Designing a nanobody against a DUF6966 domain-containing protein

The target is a DUF6966 domain-containing protein from Microbacterium hydrothermale.

Target sequence: MVTRPDEAARNRGAFVTVARSLAQFLRDHDEKRWSGSIATLAERAEAAGDGDDIRQVASQTLRLFGGMGSLNDVMLPVDGSYPREVNARLDALTSELYTAAHALIPSR

Starting nanobody, numbered sequentially along its chain: QVQLQESGGGLVQAGGSLRLSCAASGTIFSSLNMGWYRQAPGKERELVAGIFTDGSLKYADSVKSRFTISRDNAKNTVYLQMNSLKPEDTAVYYCAAKLADPLSKLYWGQGTQVTVSS

In silico complex, binder last:
């Protein structure tokens, strides 16, 4: 299946938008290592053309979700606990990033 | 719901050994990635060792060659053999489990204290 050019541009824009939102959210909660990593992926995606460059960004992003100690295992502390609302927001942003990254890779 | 029960922590002299165990229940054990995290006072929780459903292993550099993770699927148990212990290994050790789905979250045990005296 081949992604149409206008759909590809929308998918790249959606990826950049969610990656920046996640990076800012992580930064606001003092998670600087992951914030920096996600911000770099957003910059690369914005600068990428269609083709191998954007697919490499997508592949690298998806690899952040596998195994243990991954992006999806981050928990944000606030005042010595892990508040449900903050971490549910984190989970929503990481799930959106996963979906946006997958949309950048042709399914076949 | 995955439930995790740790055992085997305690006080040990530097150079000594301990073996931690973690029994898992509430799902098919062979479908879980399992691991050990640790948290020293004032530090963030860090992955120490992981054993994954595909059989692969992961170790923190600071414990490589000294610690060995293994699993016994018949007993639904993961082990952490800790040899040549150092004072800097002192921490609360947490068993953790994760379903293979990439968006799964970690399940945590309650933790067991390991204290290594010099």
């Amino acid at each position: 299946m081949v992604t149409r050019p206008d759909e590809a541009a929308r998918n790249r824009g959606a990826f950049v938008t969610v990656a920046r939102s996640l990076a800012q959210f992580l930064r606001d909660h003092d998670e600087k290592r992951w914030s920096g990593s996600i911000a770099t992926l957003a910059e690369r995606a914005e600068a990428a053309g269609d083709g191998d460059d954007i697919r490499q960004v997508a592949s690298q992003t998806l690899r952040l979700f596998g195994g243990m100690g991954s992006l999806n295992d981050v928990m944000l502390p606030v005042d010595g606990s892990y508040p449900r609302e903050v971490n549910a927001r984190l989970d929503a942003l990481t799930s959106e990033l996963y979906t946006a990254a997958h949309a950048l890779i042709p399914s076949r | 719901q995955v439930q995790l029960q740790e055992s085997g922590g305690g006080l040990v002299q530097a150079g000594g050994s301990l073996r931690l165990s973690c029994a898992a229940s509430g799902t098919i054990f062979s479908s879980l990635n399992m691991g050990w995290y640790r948290q020293a006072p004032g530090k963030e929780r860090e992955l120490v060792a992981g054993i994954f459903t595909d059989g692969s292993l992961k170790y923190a550099d600071s414990v490589k060659s000294r610690f060995t993770i293994s699993r016994d699927n018949a007993k639904n148990t993961v082990y952490l053999q800790m040899n040549s212990l150092k004072p800097e290994d002192t921490a609360v050790y947490y068993c953790a489990a994760k379903l293979a789905d990439p968006l799964s979250k970690l399940y945590w045990g309650q933790g067991t204290q390991v204290t290594v005296s010099s």

All structures and binding outcomes here are computed, not measured.

1. The first candidate carries M34H in the binder's CDR1, where Met34 only grazes the target's Met68. Predicted binding is essentially unchanged, so the starting design remains the template, the design on which the next swaps are made. Histidine makes the same glancing contact, which suggests that neither side chain contributes much directly.

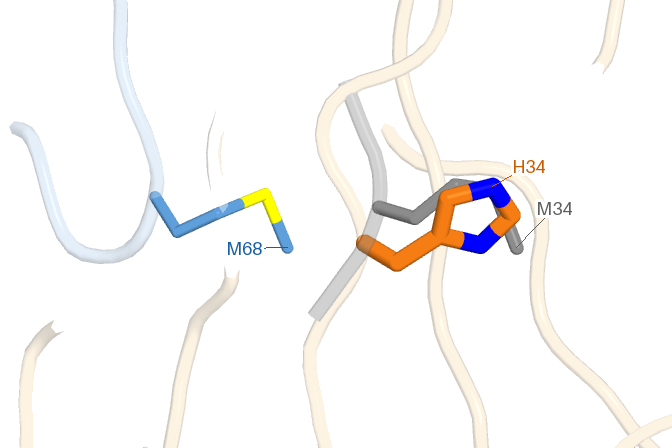
M34H beside target Met68, with the old side chain in gray, the new one in orange and the target in blue. In every panel, a dashed line is a polar contact in that particular model; the text goes by what most predictions agree on, which may be fewer bonds.

2. L103F alters a CDR3 leucine that rests against the target's Phe65 and Tyr98 and hydrogen-bonds through its backbone to target Asn72. The modelled interface deteriorates, and the leucine stays. No reliable bound structure emerges for this candidate, but a rigid ring may be too bulky for the space beside those aromatic residues.

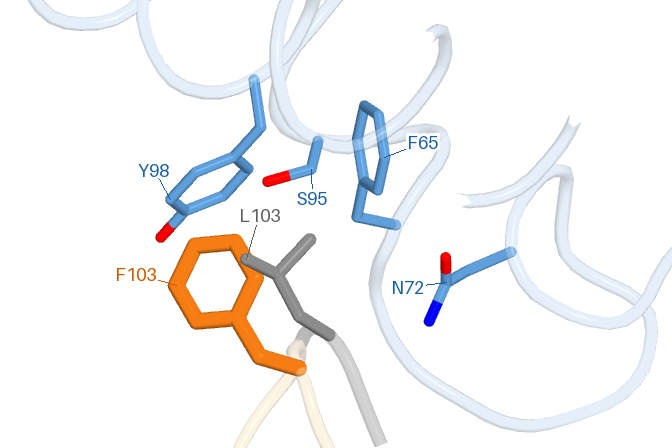
L103F overlaid on the template's pose, near target Phe65, Asn72 and Tyr98.

3. S104D and L106D put two aspartates in CDR3. Ser104 makes a backbone hydrogen bond to target Asn72, while Leu106 lies against target Met68 and Asp73. The pair is predicted to diminish binding and is dropped. The new contacts are uncertain. A carboxylate at 106 could repel Asp73, although either swap may be responsible.

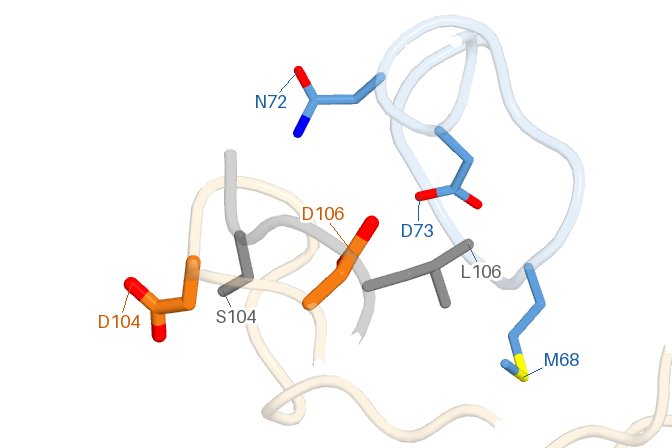
S104D and L106D overlaid on the template's pose, with target Met68, Asn72 and Asp73.

4. This candidate combines S104L with K105Y. Both original residues hydrogen-bond to target Asn72, and Lys105 also forms a salt bridge with target Asp91. Predicted binding is weaker, leaving the template as it is. The candidate cannot be placed with confidence, but tyrosine has no positive charge to offer Asp91, which may explain part of the loss.

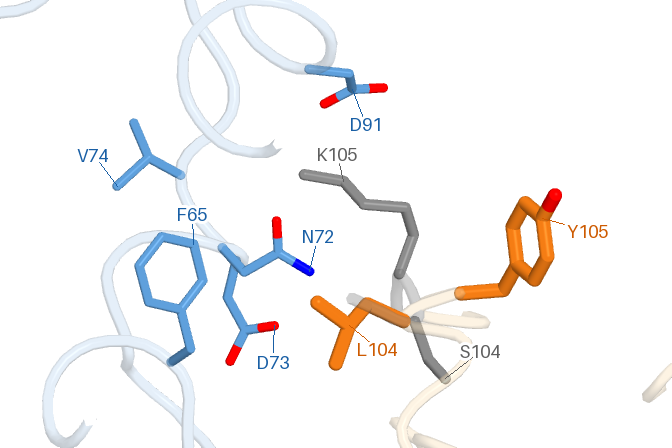
S104L and K105Y on the template's pose, near target Phe65, Asn72, Asp73 and Asp91.

5. Next come P102G and L106E. The binder's Pro102 touches target Tyr98 and bonds through its backbone to target Asn72, and Leu106 covers target Met68 and Asp73. These swaps are expected to hurt, and neither is kept. With no dependable structure, the reasons are tentative: glycine may loosen a loop that proline stiffens, and glutamate brings negative charge toward Asp73.

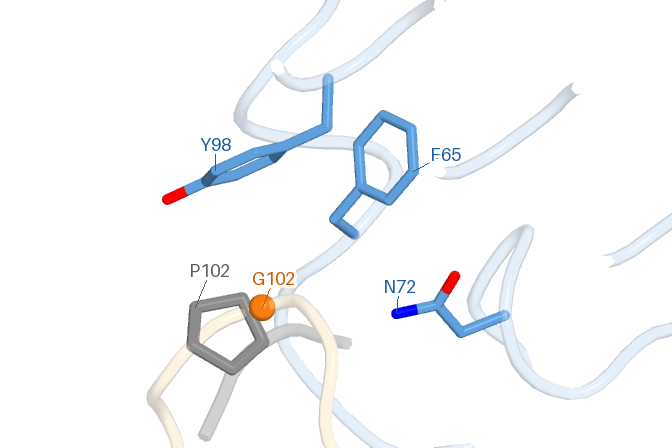
P102G with target Phe65, Asn72 and Tyr98.

6. K105E reverses the charge of the binder lysine that contacts target Asn72 and pairs with target Asp91. The predicted effect is negative, so Lys105 is retained. Where the glutamate would sit is unclear, but this lone swap shows that the position matters, probably because attraction to Asp91 turns into repulsion.

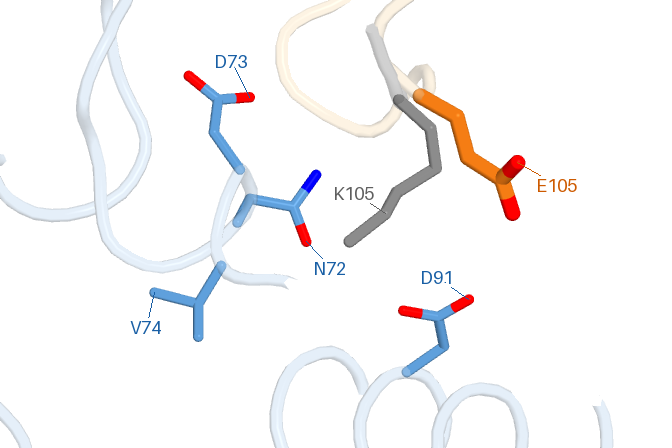
K105E superimposed on the template's pose, beside target Asn72, Asp73 and Asp91.

7. M34A in CDR1 accompanies A96V at the base of CDR3. Both original residues only brush target Met68. The modelled interface improves, and this candidate becomes the template. Val96 now packs against Met68, while Ala34 stays marginal. A little more hydrophobic bulk beside the methionine is a plausible reason, though the two swaps cannot be credited separately.

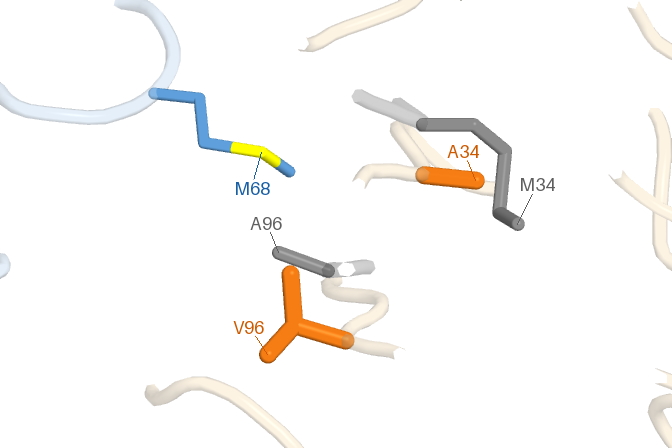
M34A and A96V around target Met68.

8. G35S adds a side chain to a binder glycine at the fringe of target Met68, and L103I reshapes the leucine lying on target Phe65 and Tyr98. Predicted binding is much weaker, and both are discarded. No trustworthy pose shows why. Isoleucine branches closer to the backbone and may fit poorly, or serine may crowd a spot suited to glycine.

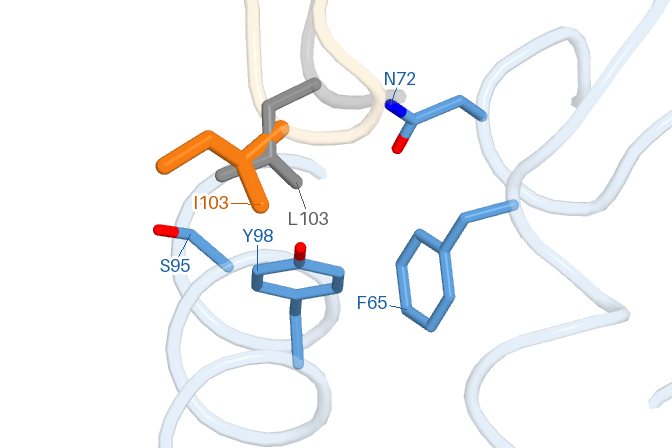
L103I near target Phe65, Asn72, Ser95 and Tyr98.

9. P102Q and S104T change two CDR3 residues whose backbones bond to target Asn72, with Pro102 also meeting target Tyr98. The modelled interface deteriorates sharply, so the template stands. The new contacts are unresolved. Backbone bonds depend on loop shape, which losing the proline ring or adding a branched threonine could disturb.

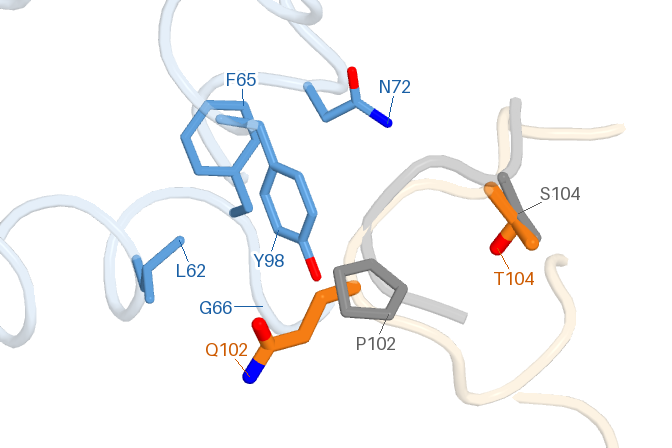
P102Q and S104T with target Phe65, Gly66, Asn72 and Tyr98.

10. K98R and K105R turn two binder lysines into arginines. Lys98 lies along target Met68 and forms a salt bridge with target Asp73, while Lys105 engages target Asn72 and Asp91. The predicted effect is strongly negative, and the lysines stay. Charge alone is evidently not enough. No firm pose is available, but arginine's broader tip may fit badly at one or both sites.

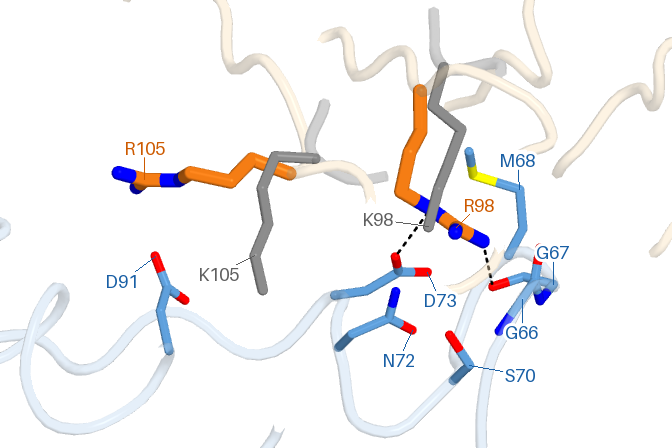
K98R and K105R among target Met68, Asn72, Asp73 and Asp91.

11. L57T in CDR2 and D101T in CDR3 replace residues that have no consistent contact with the target. Together they are predicted to boost binding, and both enter the template. Thr57 still makes no steady contact, and Thr101 just reaches target Gly66. The binder's Pro102 gains a backbone-to-backbone hydrogen bond with Gly66, while its Val96 loses its packing on target Met68. The benefit may be indirect, through a small adjustment of CDR3, and cannot be assigned to either swap.

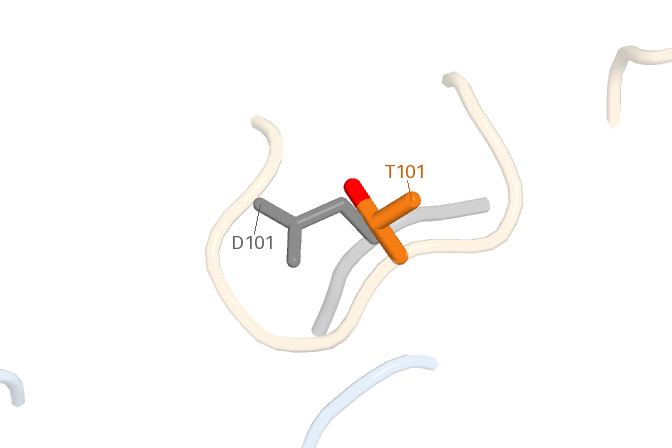
D101T, with no target residue near enough to be drawn.

12. A34I is paired with K98R. The binder's Ala34 hardly meets target Met68, whereas Lys98 packs against it, bonds to the backbone of target Gly67 and pairs with target Asp73. This combination is expected to hurt considerably and is set aside. Its bound arrangement is uncertain. Both candidates containing Arg98 fare badly, which casts suspicion on that swap without isolating it.

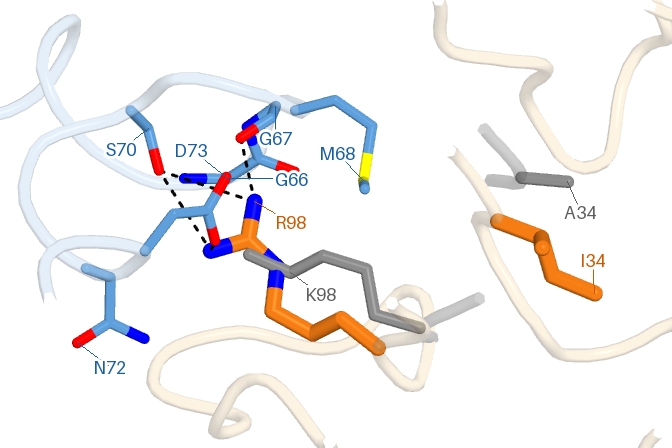
A34I and K98R near target Gly67, Met68 and Asp73.

13. K98T shortens the binder residue that contacts target Gly67, Met68 and Asp73, and L103Y enlarges the one on target Phe65 and Tyr98. Predicted binding is far weaker, and the template is unchanged. No convincing pose results, but there are two plausible costs: threonine cannot form the salt bridge, and tyrosine may be too bulky, as suspected for phenylalanine.

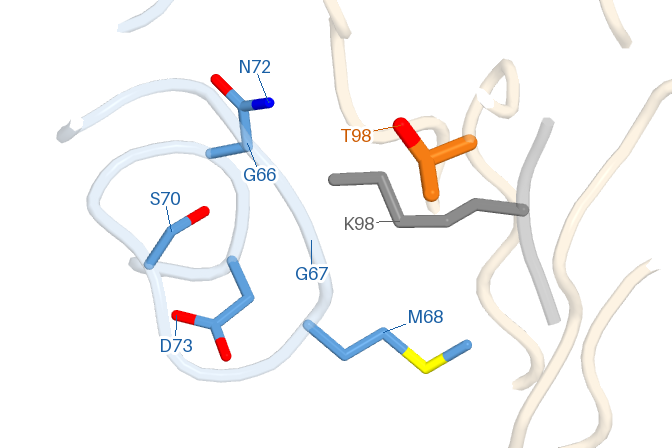
K98T with target Gly67, Met68, Ser70 and Asp73.

14. F52D exchanges a CDR2 phenylalanine resting on target Met68 for a small, charged residue. The modelled interface improves greatly, making this the new template. Asp52 sits against target Gly67 and hydrogen-bonds to the backbone of Met68. The binder's Lys98 gains bonds to target Ser70 and the Gly66 backbone, while its Pro102 gives up its bond to Gly66. Glycine-rich loops leave their backbone accessible, so a polar partner probably suits this spot better than an aromatic ring.

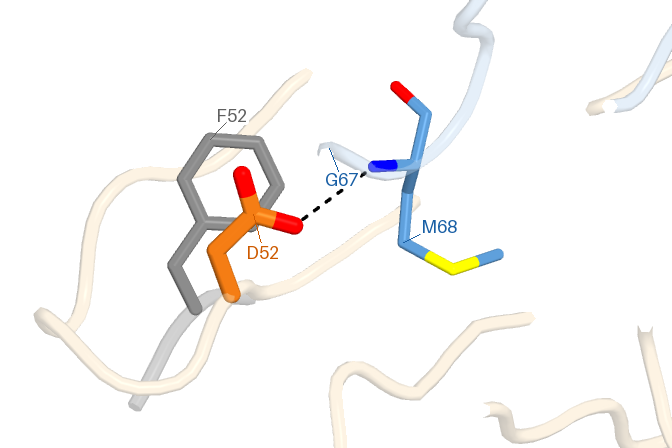
F52D beside target Gly67 and Met68.

15. N33L and D52W replace two polar binder residues. Asn33 bonds to the backbone of target Gly66 and touches target Met68, and Asp52 bonds to the Met68 backbone and touches target Gly67. The swaps are predicted to diminish binding and are not adopted. Both new side chains pack against Gly67 and Met68, and binder Pro102 regains its Gly66 bond. This apparently fails to repay the hydrogen bonds lost at 33 and 52.

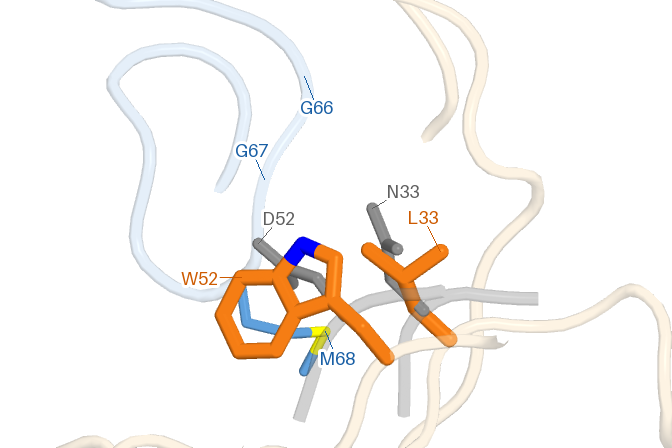
N33L and D52W along target Gly66, Gly67 and Met68.

16. D52E lengthens the binder's acid beside target Gly67 and Met68, while L103G removes the side chain lying on target Phe65 and Tyr98. The predicted effect is negative, and neither swap is carried forward. Glu52 keeps the aspartate's contacts, and Gly103 makes a backbone bond with Phe65 in place of the leucine's interactions. Binder Asn33 and Lys98 also lose their bonds to target Gly66. Missing hydrophobic contact is a likely cost, though the longer acid may contribute.

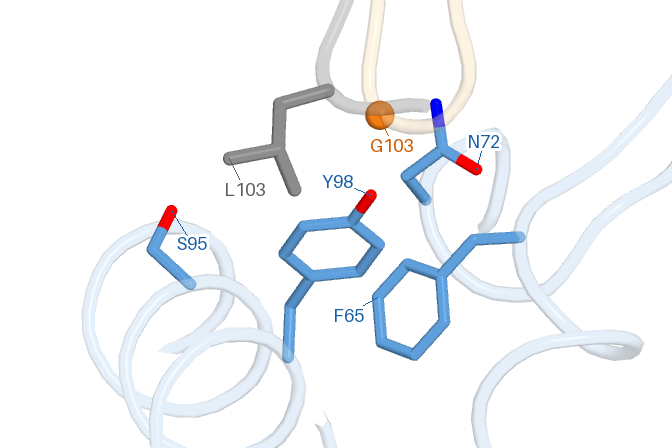
L103G near target Phe65, Asn72 and Tyr98.

17. L103S alone changes the binder leucine that meets target Phe65 and Tyr98 and bonds through its backbone to target Asn72. The modelled interface deteriorates markedly, so Leu103 stays. Serine only skims Asn72, with both the packing and the hydrogen bond gone. The leucine probably anchors the loop on the aromatic patch and thereby positions its backbone.

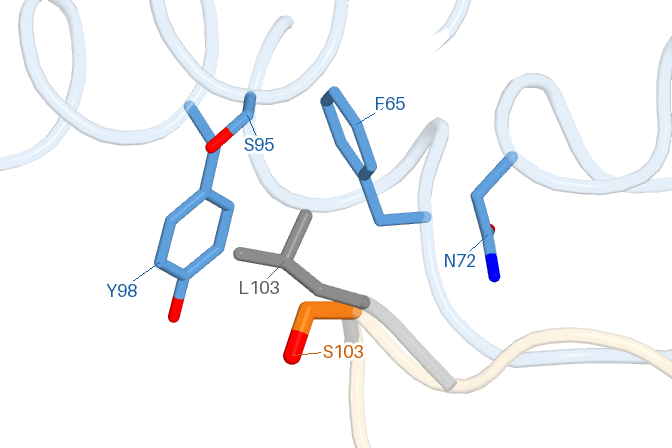
L103S with target Phe65, Asn72, Ser95 and Tyr98.

18. V96I adds one carbon to a binder valine that now makes only slight contact with target Met68. The swap is expected to hurt, and valine is kept. Ile96 does pack against Met68, but the binder's framework Leu47 stops doing so. Space around the methionine seems limited, so that gaining one contact can cost another.

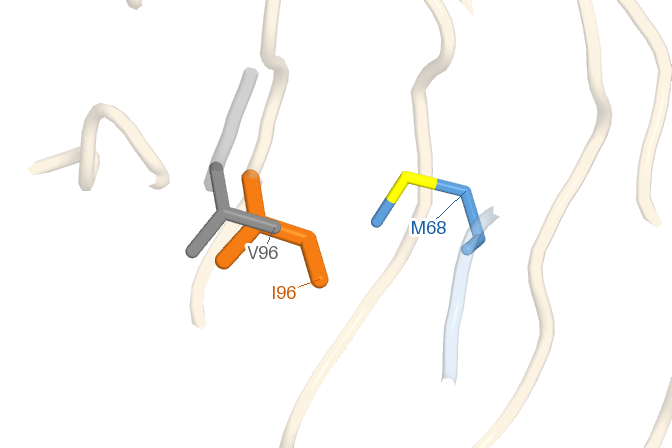
V96I beside target Met68.

19. S104A and L106T alter the binder serine whose backbone bonds to target Asn72 and the leucine covering target Met68 and Asp73. Predicted binding is much weaker, and the template holds. Ala104 keeps the backbone bond, and binder Thr106 and Tyr37 both hydrogen-bond to Asp73. However, Met68 loses its packing with position 106 and its bond from binder Asp52. In the framework, Arg45 loses a bond to target Tyr82, and Glu44 leaves target Pro77 and lies near the like-charged target Glu31. The binder seems to shift, with losses that outweigh the new bonds.

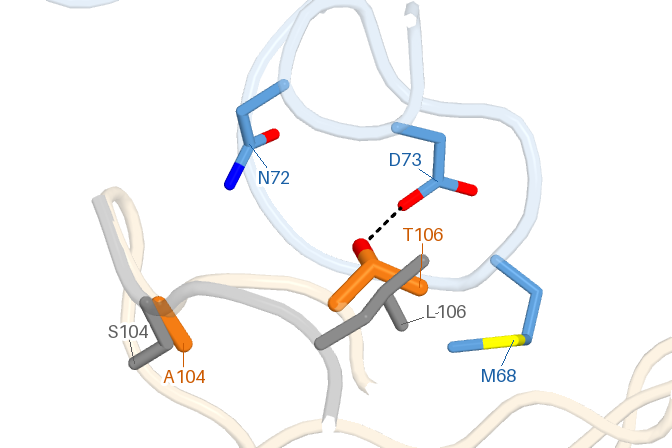
S104A and L106T with target Met68, Asn72 and Asp73.

The best design overall is candidate 14, which carries M34A, F52D, L57T, A96V and D101T. Its predicted binding is far stronger than that of the starting nanobody, and its interface is modelled with confidence.

Final sequence: QVQLQESGGGLVQAGGSLRLSCAASGTIFSSLNAGWYRQAPGKERELVAGIDTDGSTKYADSVKSRFTISRDNAKNTVYLQMNSLKPEDTAVYYCVAKLATPLSKLYWGQGTQVTVSS

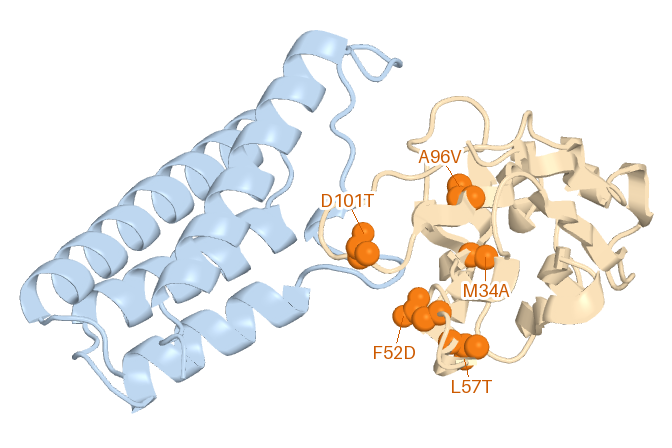
The whole final complex, with the target in pale blue, the binder in pale orange and the side chains that differ from the start as orange spheres.

The predictions favor a binder that meets the target's loop from Gly66 to Ser70 in two ways. Binder Asn33, Asp52, Lys58 and Lys98 hydrogen-bond to its backbone, while Leu47 and Leu106 give target Met68 hydrophobic company. Aspartate at 52 is the clearest single gain. Valine is preferred to isoleucine at 96, and Ala34, Thr57 and Thr101 are supported only as members of pairs.

Along the target's helices, the predictions favor keeping binder lysines at 98 and 105, opposite target Asp73 and Asp91. They also favor Leu103 on target Phe65 and Tyr98, with Pro102 beside it and a CDR3 shape that presents its backbone to target Asn72. Framework Glu44, Arg45 and Trp108 complete the modelled interface at target Met75, Pro77 and Tyr82.

The single swaps argue against phenylalanine or serine at binder position 103 and a negative charge at 105. The paired swaps argue, less directly, against replacing Lys98 or Pro102, making 106 acidic or polar, and trading the hydrogen bonds at 33 and 52 for hydrophobic bulk.